# Substitutions in a minibinder against a DUF4426 protein

The target is a DUF4426 domain-containing protein from Priestia, and the sequence used may be a single domain of it. Its site is mostly β-sheet, with an exposed strand edge and a hydrophobic patch bordered by lysines and glutamates.

Target sequence: MKKWLIFSRTSLLLVGIVGSSVYIRGGESLQTGTIITFPENKKFVAIELSNQSSFTSVHLIDVQVNNQAYPSGLELKQVEANKIITLSDQIDQPMTLQEIQKKNIERSNKKYMLKITHSKPIDRVSLTYKYVGKTQTQAIIFD

Starting binder, 86 residues: NPPKRITIPPTKDDVSMVLDPGINKEDVMVALDVLVEHVIENAPEYTKKAFEKTIKLIDELGEKFGIPKDVVEKLKKELREKLAQQ

The two are predicted to dock like this:
Amino acid sequence: MKKWLIFSRTSLLLVGIVGSSVYIRGGESLQTGTIITFPENKKFVAIELSNQSSFTSVHLIDVQVNNQAYPSGLELKQVEANKIITLSDQIDQPMTLQEIQKKNIERSNKKYMLKITHSKPIDRVSLTYKYVGKTQTQAIIFD
Amino acid sequence: NPPKRITIPPTKDDVSMVLDPGINKEDVMVALDVLVEHVIENAPEYTKKAFEKTIKLIDELGEKFGIPKDVVEKLKKELREKLAQQ
Repeated sequence: MKKWLIFSRTSLLLVGIVGSSVYIRGGESLQTGTIITFPENKKFVAIELSNQSSFTSVHLIDVQVNNQAYPSGLELKQVEANKIITLSDQIDQPMTLQEIQKKNIERSNKKYMLKITHSKPIDRVSLTYKYVGKTQTQAIIFD
Repeated sequence: NPPKRITIPPTKDDVSMVLDPGINKEDVMVALDVLVEHVIENAPEYTKKAFEKTIKLIDELGEKFGIPKDVVEKLKKELREKLAQQ
């Protein structure tokens, strides 16, 4: 009986260590990739996003530009092998942050493109997102 | 380590696209969609020649990167419809 109790506690400890390591290693779950810019229109940028995590979807919480300002326009697109899908139902209007917050960036071979428009030149974009209950922020700086 | 870029240079009567090495089909598809939306949203600033150059660019990059014909034709149709509204 004492041998079994020691074995059972050792097994639970190992599961705990592995589980914690997987959770910690899920760090940077949202990867930013290709950037599309117009040199004469610095009020616009498009940023490729992908979910490179080990588990599930990434939930976009917040998009800020420059010094904690909100952009004037947002759009999220999904690219599949044979088509481009706009994830906004309002073709002639930008998405609200609330609409973007309802979209998940799925773990897949799919790529997403976040289009950002602002009333002033964009020199910084800050993305806040949630993965497995963990909130993370990335910044992309433009010169 | 820097991110790959697609740069759409200053416009006049011409429209072009500068692609970093290693850009793939999906990146080009999104960049063309972004370009088309930009031209449409700013249509008064573009000449008919710029619209025609954009259509040509869609065809050239579509063939080079193997972009599906229905995506290519959709983007070209959007440009032609906007030009016809002028």

The binder pairs its first strand with target Ile35 and Thr37 and lays its first helix across the sheet. All structures and effects on binding here are computed predictions, not measurements. Each candidate is made from and compared with the parent, the best design so far.

## 1. I8Y/E37A

Binder Ile8, in the first strand, rests against target Ile36 and Phe38 and shares a backbone hydrogen bond with Thr37. Binder Glu37, in the first helix, forms salt bridges with target Lys77 and Lys115.

Predicted binding change for I8Y/E37A: a large decrease. The candidate cannot be placed reliably on the target, so contacts cannot show which substitution is responsible.

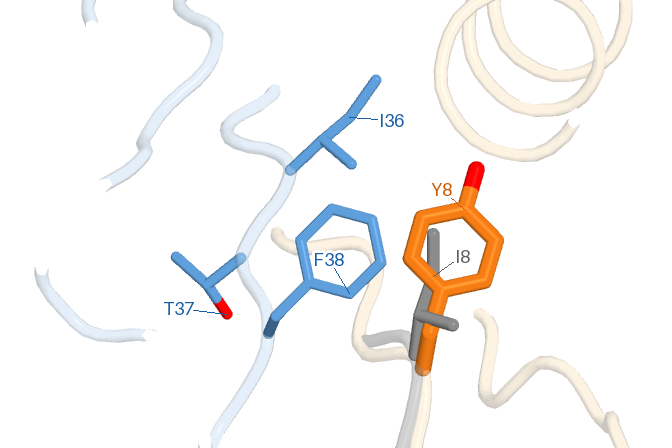
I8Y overlaid on the parent's pose, with the old side chain gray, the new one orange, and target Ile36, Thr37 and Phe38 blue. Throughout, dashed lines are the polar contacts of just the one model drawn; some don't hold up in repeat predictions, and the text doesn't count them.

## 2. H38L

Binder His38, in the first helix, leans on target Phe38.

Incorporating H38L is predicted to reduce affinity. Leucine keeps that contact and adds target Phe44, so the contacts do not explain the loss. Histidine's flat ring or polarity may suit this spot better.

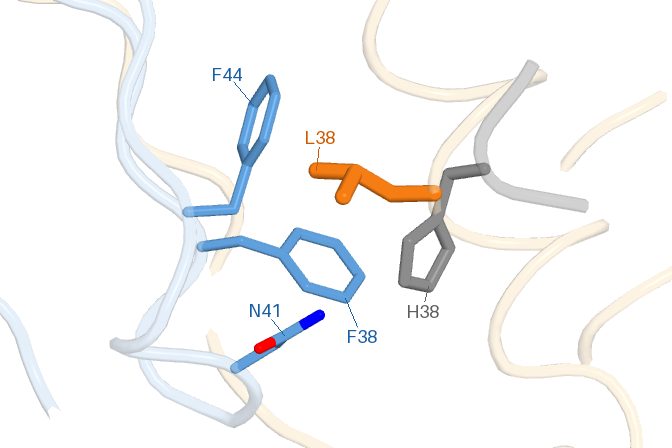
H38L beside target Phe38, Asn41 and Phe44.

## 3. M29F

Binder Met29, in the first helix, lies against target Asn82, Lys83 and Ile84.

The complex with the M29F variant is predicted to be about as tight as the parent's. Phenylalanine keeps these neighbours and reaches target Val79, suggesting room for another large hydrophobic side chain. The starting design remains the parent.

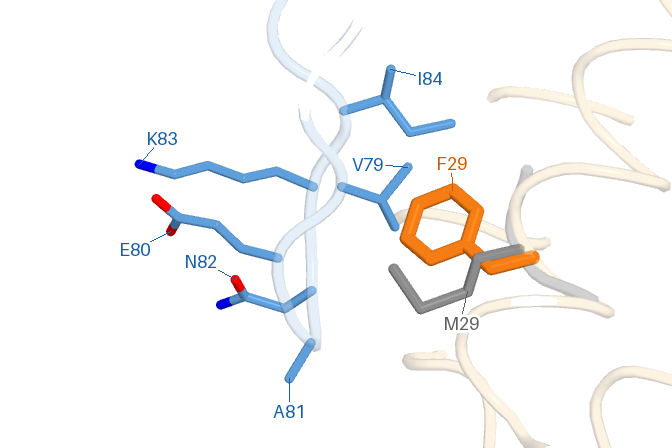
M29F with target residues Val79 through Ile84.

## 4. N24D/V30A

Binder Asn24, in the loop before the first helix, only grazes target Lys111. Binder Val30, within that helix, contacts target Ile36, Val79 and Met113.

Predicted binding change for N24D/V30A: an increase. Asp24 forms a salt bridge with target Lys111, while Ala30 hardly reaches valine's former partners. Binder Ile23, Lys25 and Met29 gain contacts with target Thr34, Ala81 and Val79, respectively. The charge pair may help, and alanine may let the helix settle, but their effects cannot be separated. Both carry forward.

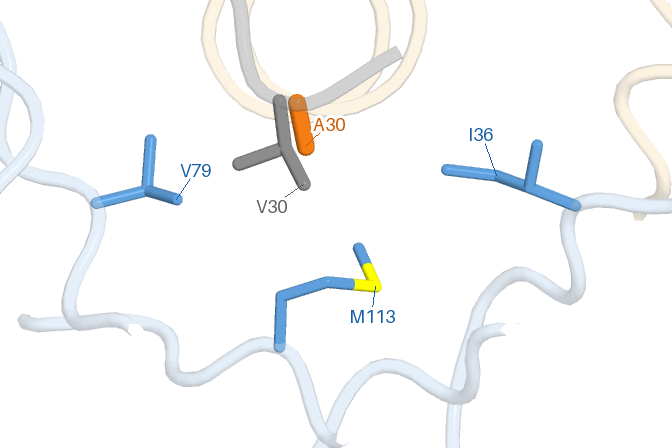
V30A among target Ile36, Val79 and Met113.

## 5. D33Q/H38W

Binder Asp33, in the first helix, pairs with target Lys77 and Lys115 and touches Ile84. Binder His38 contacts target Phe38.

Incorporating D33Q/H38W is expected to reduce affinity sharply. Gln33 hydrogen-bonds to target Thr86 but has no salt bridges, and Trp38 adds target Asn41 and Phe44. Binder Lys25 and Glu26 lose their contacts with target Ala81 and Val79. Lost charge, added bulk or both could be unseating the helix.

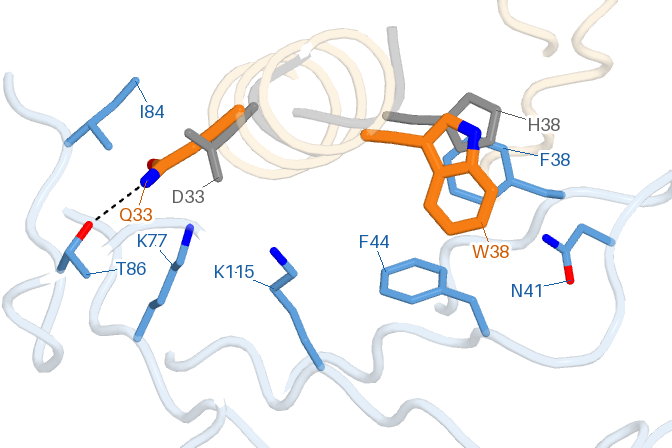
D33Q/H38W with target residues including Phe38, Phe44, Lys77, Thr86 and Lys115.

## 6. I8W

Binder Ile8 holds its backbone hydrogen bond to target Thr37 and sits against Phe38.

The modelled complex with the I8W variant is far weaker than the parent's. Tryptophan preserves both interactions, but binder Ile23 and Lys25 lose hold of target Thr34 and Ala81. The local contacts offer no explanation, though the large ring may disturb the fit farther away.

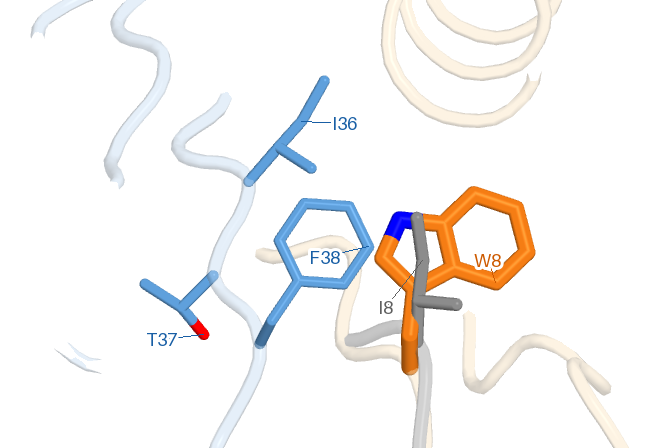
I8W next to target Ile36, Thr37 and Phe38.

## 7. M29D

Binder Met29 now spans target Val79, Ala81, Lys83 and Ile84.

Computed binding change for M29D: a large decrease. Aspartate only brushes target Val79, and binder Lys25 loses its hydrogen bond to the backbone of target Ala81. Since phenylalanine is tolerated, this surface probably needs hydrophobic bulk, which a short, charged side chain cannot supply.

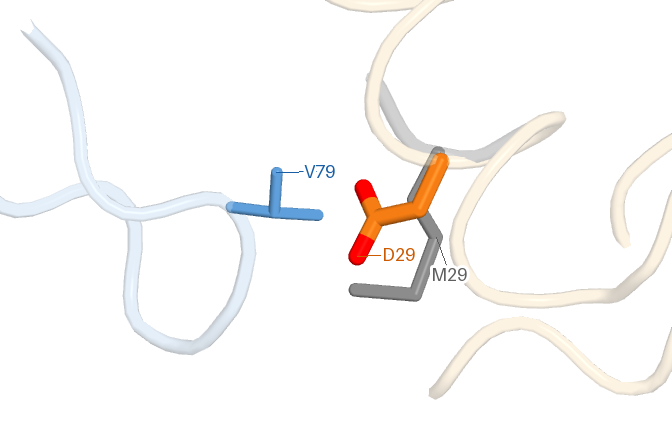
M29D near target Val79, with the parent overlaid on the new pose.

## 8. R5Y/E37R

Binder Arg5, in the first strand, has only marginal contact with target Thr34, Ile35, Thr37 and Phe142. Binder Glu37 pairs with target Lys115, close to the like-charged Glu75.

Incorporating R5Y/E37R is predicted to reduce affinity greatly. No dependable pose emerges. Arginine may be repelled by the target's lysines, and both candidates lacking Glu37 so far lose a defined pose, but each carries a second substitution.

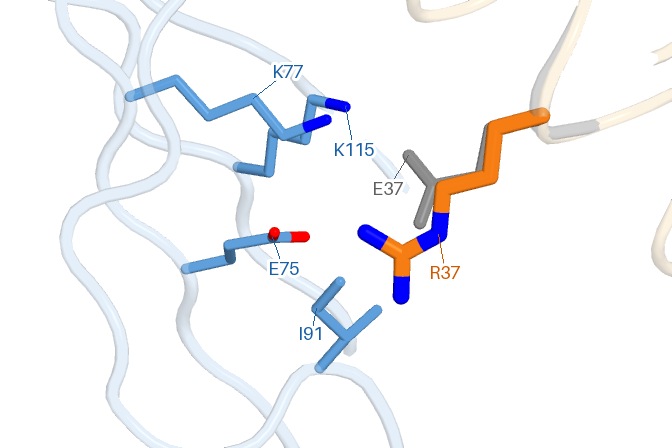
E37R overlaid on the parent's pose, with target Glu75, Lys77, Ile91 and Lys115.

## 9. E26M

Binder Glu26, early in the first helix, touches target Val79 and Lys111.

The E26M variant is predicted to bind the target more tightly than the parent does. Methionine retains both contacts and extends to target Glu80 and Lys110. Its flexible, nonpolar chain likely suits the valine and the hydrocarbon stems of the charged residues. This candidate becomes the parent.

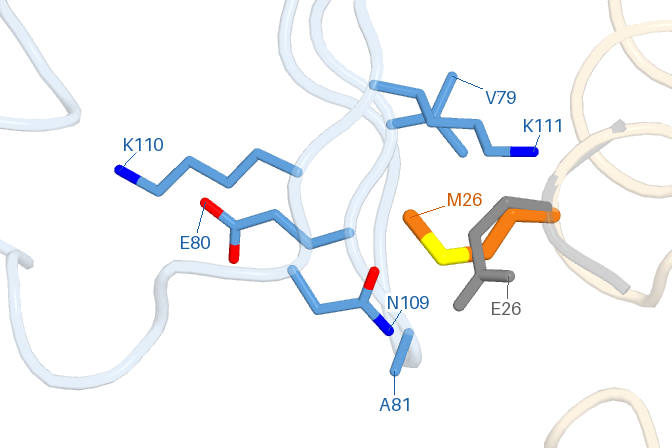
E26M with target Val79 through Ala81 and Asn109 through Lys111.

## 10. D27Q

Binder Asp27, in the first helix, hydrogen-bonds to target Thr34 and forms a salt bridge with Lys111, but lies near the negative Glu48.

Predicted binding change for D27Q: a decrease. Glutamine hydrogen-bonds to target Thr34 and Glu48 and still touches Lys111, while binder Glu37 gains a salt bridge with target Lys77. In this parent, losing aspartate's charge pair seems to outweigh those gains.

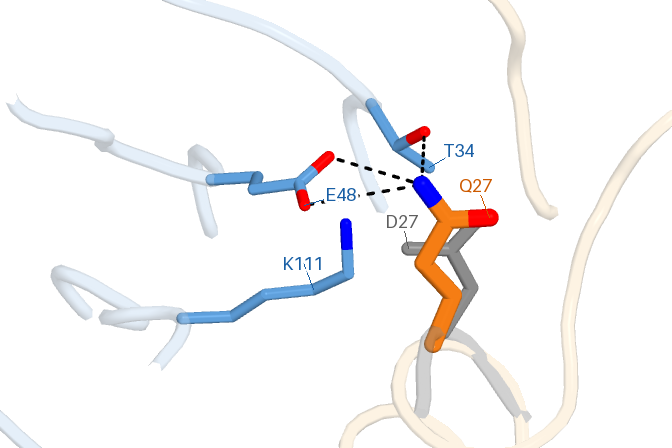
D27Q among target Thr34, Glu48 and Lys111.

## 11. P9S/A31G

Binder Pro9, in the first strand, rests on target Pro39. Binder Ala31, in the first helix, meets target Ile36.

Incorporating P9S/A31G is predicted to boost affinity. Both new residues make only faint contact with those partners, so the contacts do not account for the gain. A subtle relaxation of the strand or helix is possible, but neither substitution can be credited alone. Both carry forward.

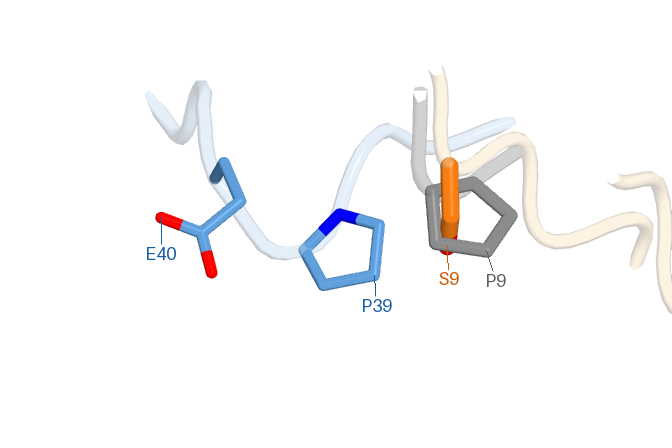
P9S beside target Pro39 and Glu40.

## 12. I23Q

Binder Ile23, in the loop before the first helix, contacts target Thr34.

The modelled complex with the I23Q variant is about as tight as the parent's. Glutamine keeps the contact and adds a hydrogen bond to target Thr34, while binder Asp27 loses its own. One bond seems to replace another, and the parent is kept.

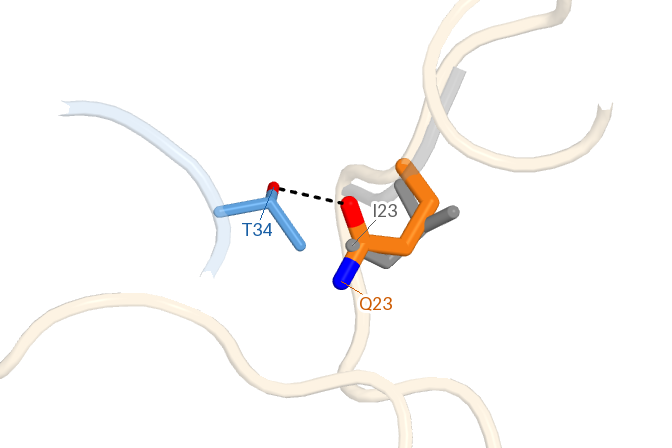
I23Q next to target Thr34.

## 13. D33K/V34F

Binder Asp33 bridges target Lys77 and Lys115. Its helix neighbour Val34 sits in the hydrophobic patch of target Ile36, Phe38, Phe44 and Met113.

Expected binding change for D33K/V34F: a large decrease. Lys33 keeps only a contact with target Ile84. Phe34 leaves target Phe38 and reaches Ala46, Lys77 and Lys115. Reversing the charge beside two lysines is a plausible cause, though crowding by the ring could also contribute.

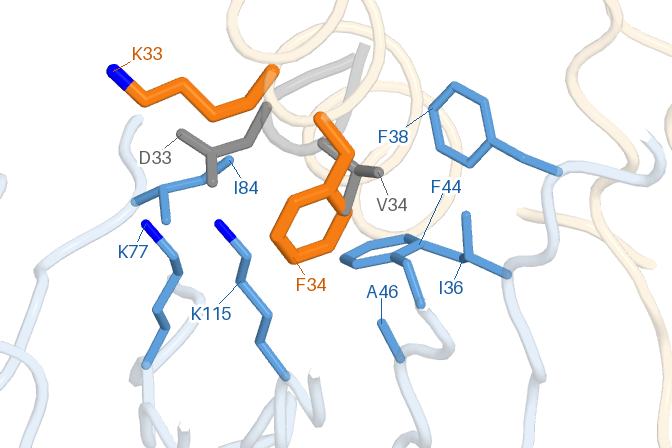
D33K/V34F with target residues including Ile36, Phe38, Phe44, Lys77 and Lys115.

## 14. V71L

Binder Val71, in the third helix, just skims target Asn82 and Lys83.

Incorporating V71L is predicted to leave affinity essentially unchanged. Leucine makes only glancing contact with target Ile84, so the position appears peripheral. The substitution is not kept.

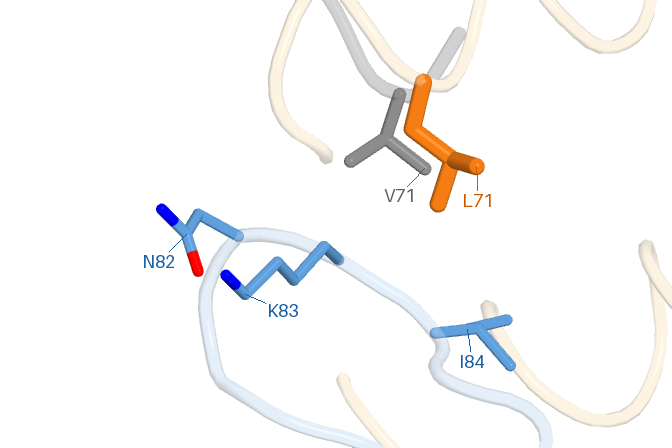
V71L near target Asn82, Lys83 and Ile84.

## 15. D27Q

This substitution recurs on a parent that now includes P9S/A31G. Binder Asp27 still bonds to target Thr34 and Lys111, close to Glu48.

The D27Q variant is predicted to bind about as tightly as this parent. Glutamine again trades the salt bridge for a hydrogen bond to target Glu48 while holding Thr34. The cost of that trade may depend on the surrounding sequence, but it brings no gain in either parent, and Asp27 stays.

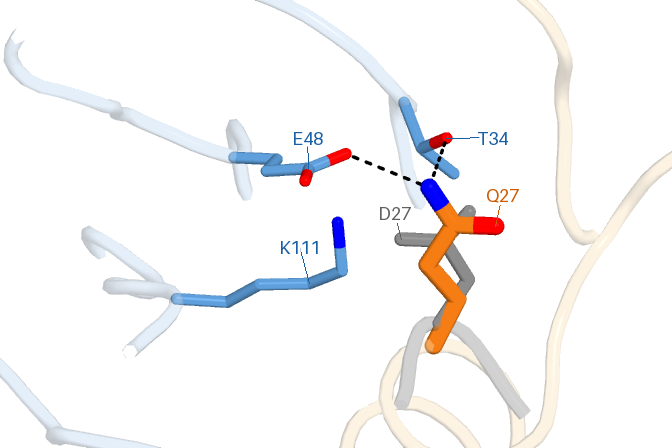
D27Q with target Thr34, Glu48 and Lys111.

## 16. I8P/I23G

Binder Ile8 contacts target Ile36 and Phe38 and pairs with the backbone of Thr37. Binder Ile23 lies against target Thr34.

Predicted binding change for I8P/I23G: a large decrease. The binder shifts, and neither new residue touches the target consistently. Proline lacks the amide hydrogen used in strand pairing and glycine has no side chain to pack, so either could contribute.

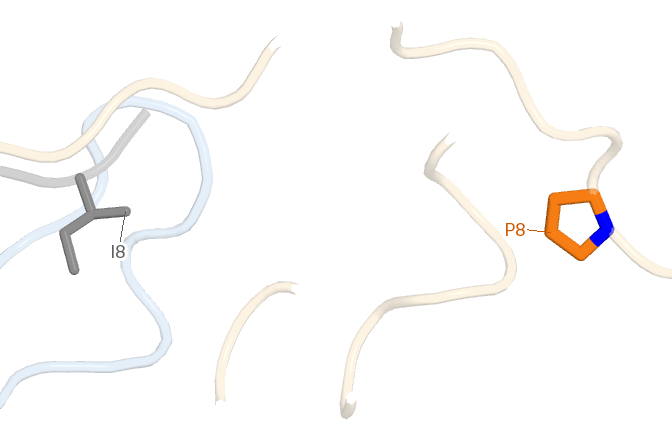
I8P, with the parent overlaid on the new pose and no target residue near enough to draw.

## The final design and what the predictions favor

The best design is candidate 11, carrying P9S/N24D/E26M/V30A/A31G. It is predicted to bind far better than the starting design, with a confidently modelled interface.

Final sequence: NPPKRITISPTKDDVSMVLDPGIDKMDVMAGLDVLVEHVIENAPEYTKKAFEKTIKLIDELGEKFGIPKDVVEKLKKELREKLAQQ

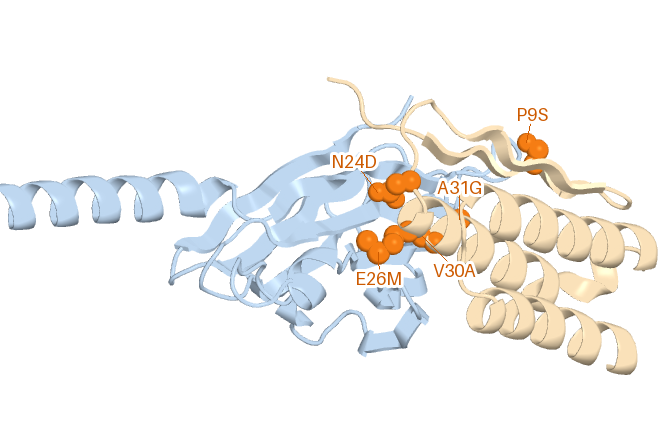
The whole final complex, with the target pale blue, the binder pale orange and side chains changed from the start as orange spheres.

The predictions favor a binder that pairs with the backbone of target Ile35 and Thr37 through its own Lys4, Ile6 and Ile8, with the branched isoleucines packing alongside. On the helix, they favor Val34 in the hydrophobic patch, His38 against target Phe38, and large nonpolar side chains near target Val79: methionine at binder position 26, and methionine or phenylalanine at 29. Small residues fit at binder positions 30 and 31, although each arrives with another substitution.

Acidic side chains complete the interface, with binder Asp24 and Asp27 facing target Lys111, binder Asp33 facing target Lys77 and Lys115, and binder Glu37 also facing that Lys115. The predictions argue against tryptophan at binder position 8, aspartate at 29 and leucine at 38. With less certainty, because the evidence comes from paired substitutions, they also disfavor tyrosine or proline at 8, larger rings at 34 or 38, and removing or reversing the negative charge at 33 or 37.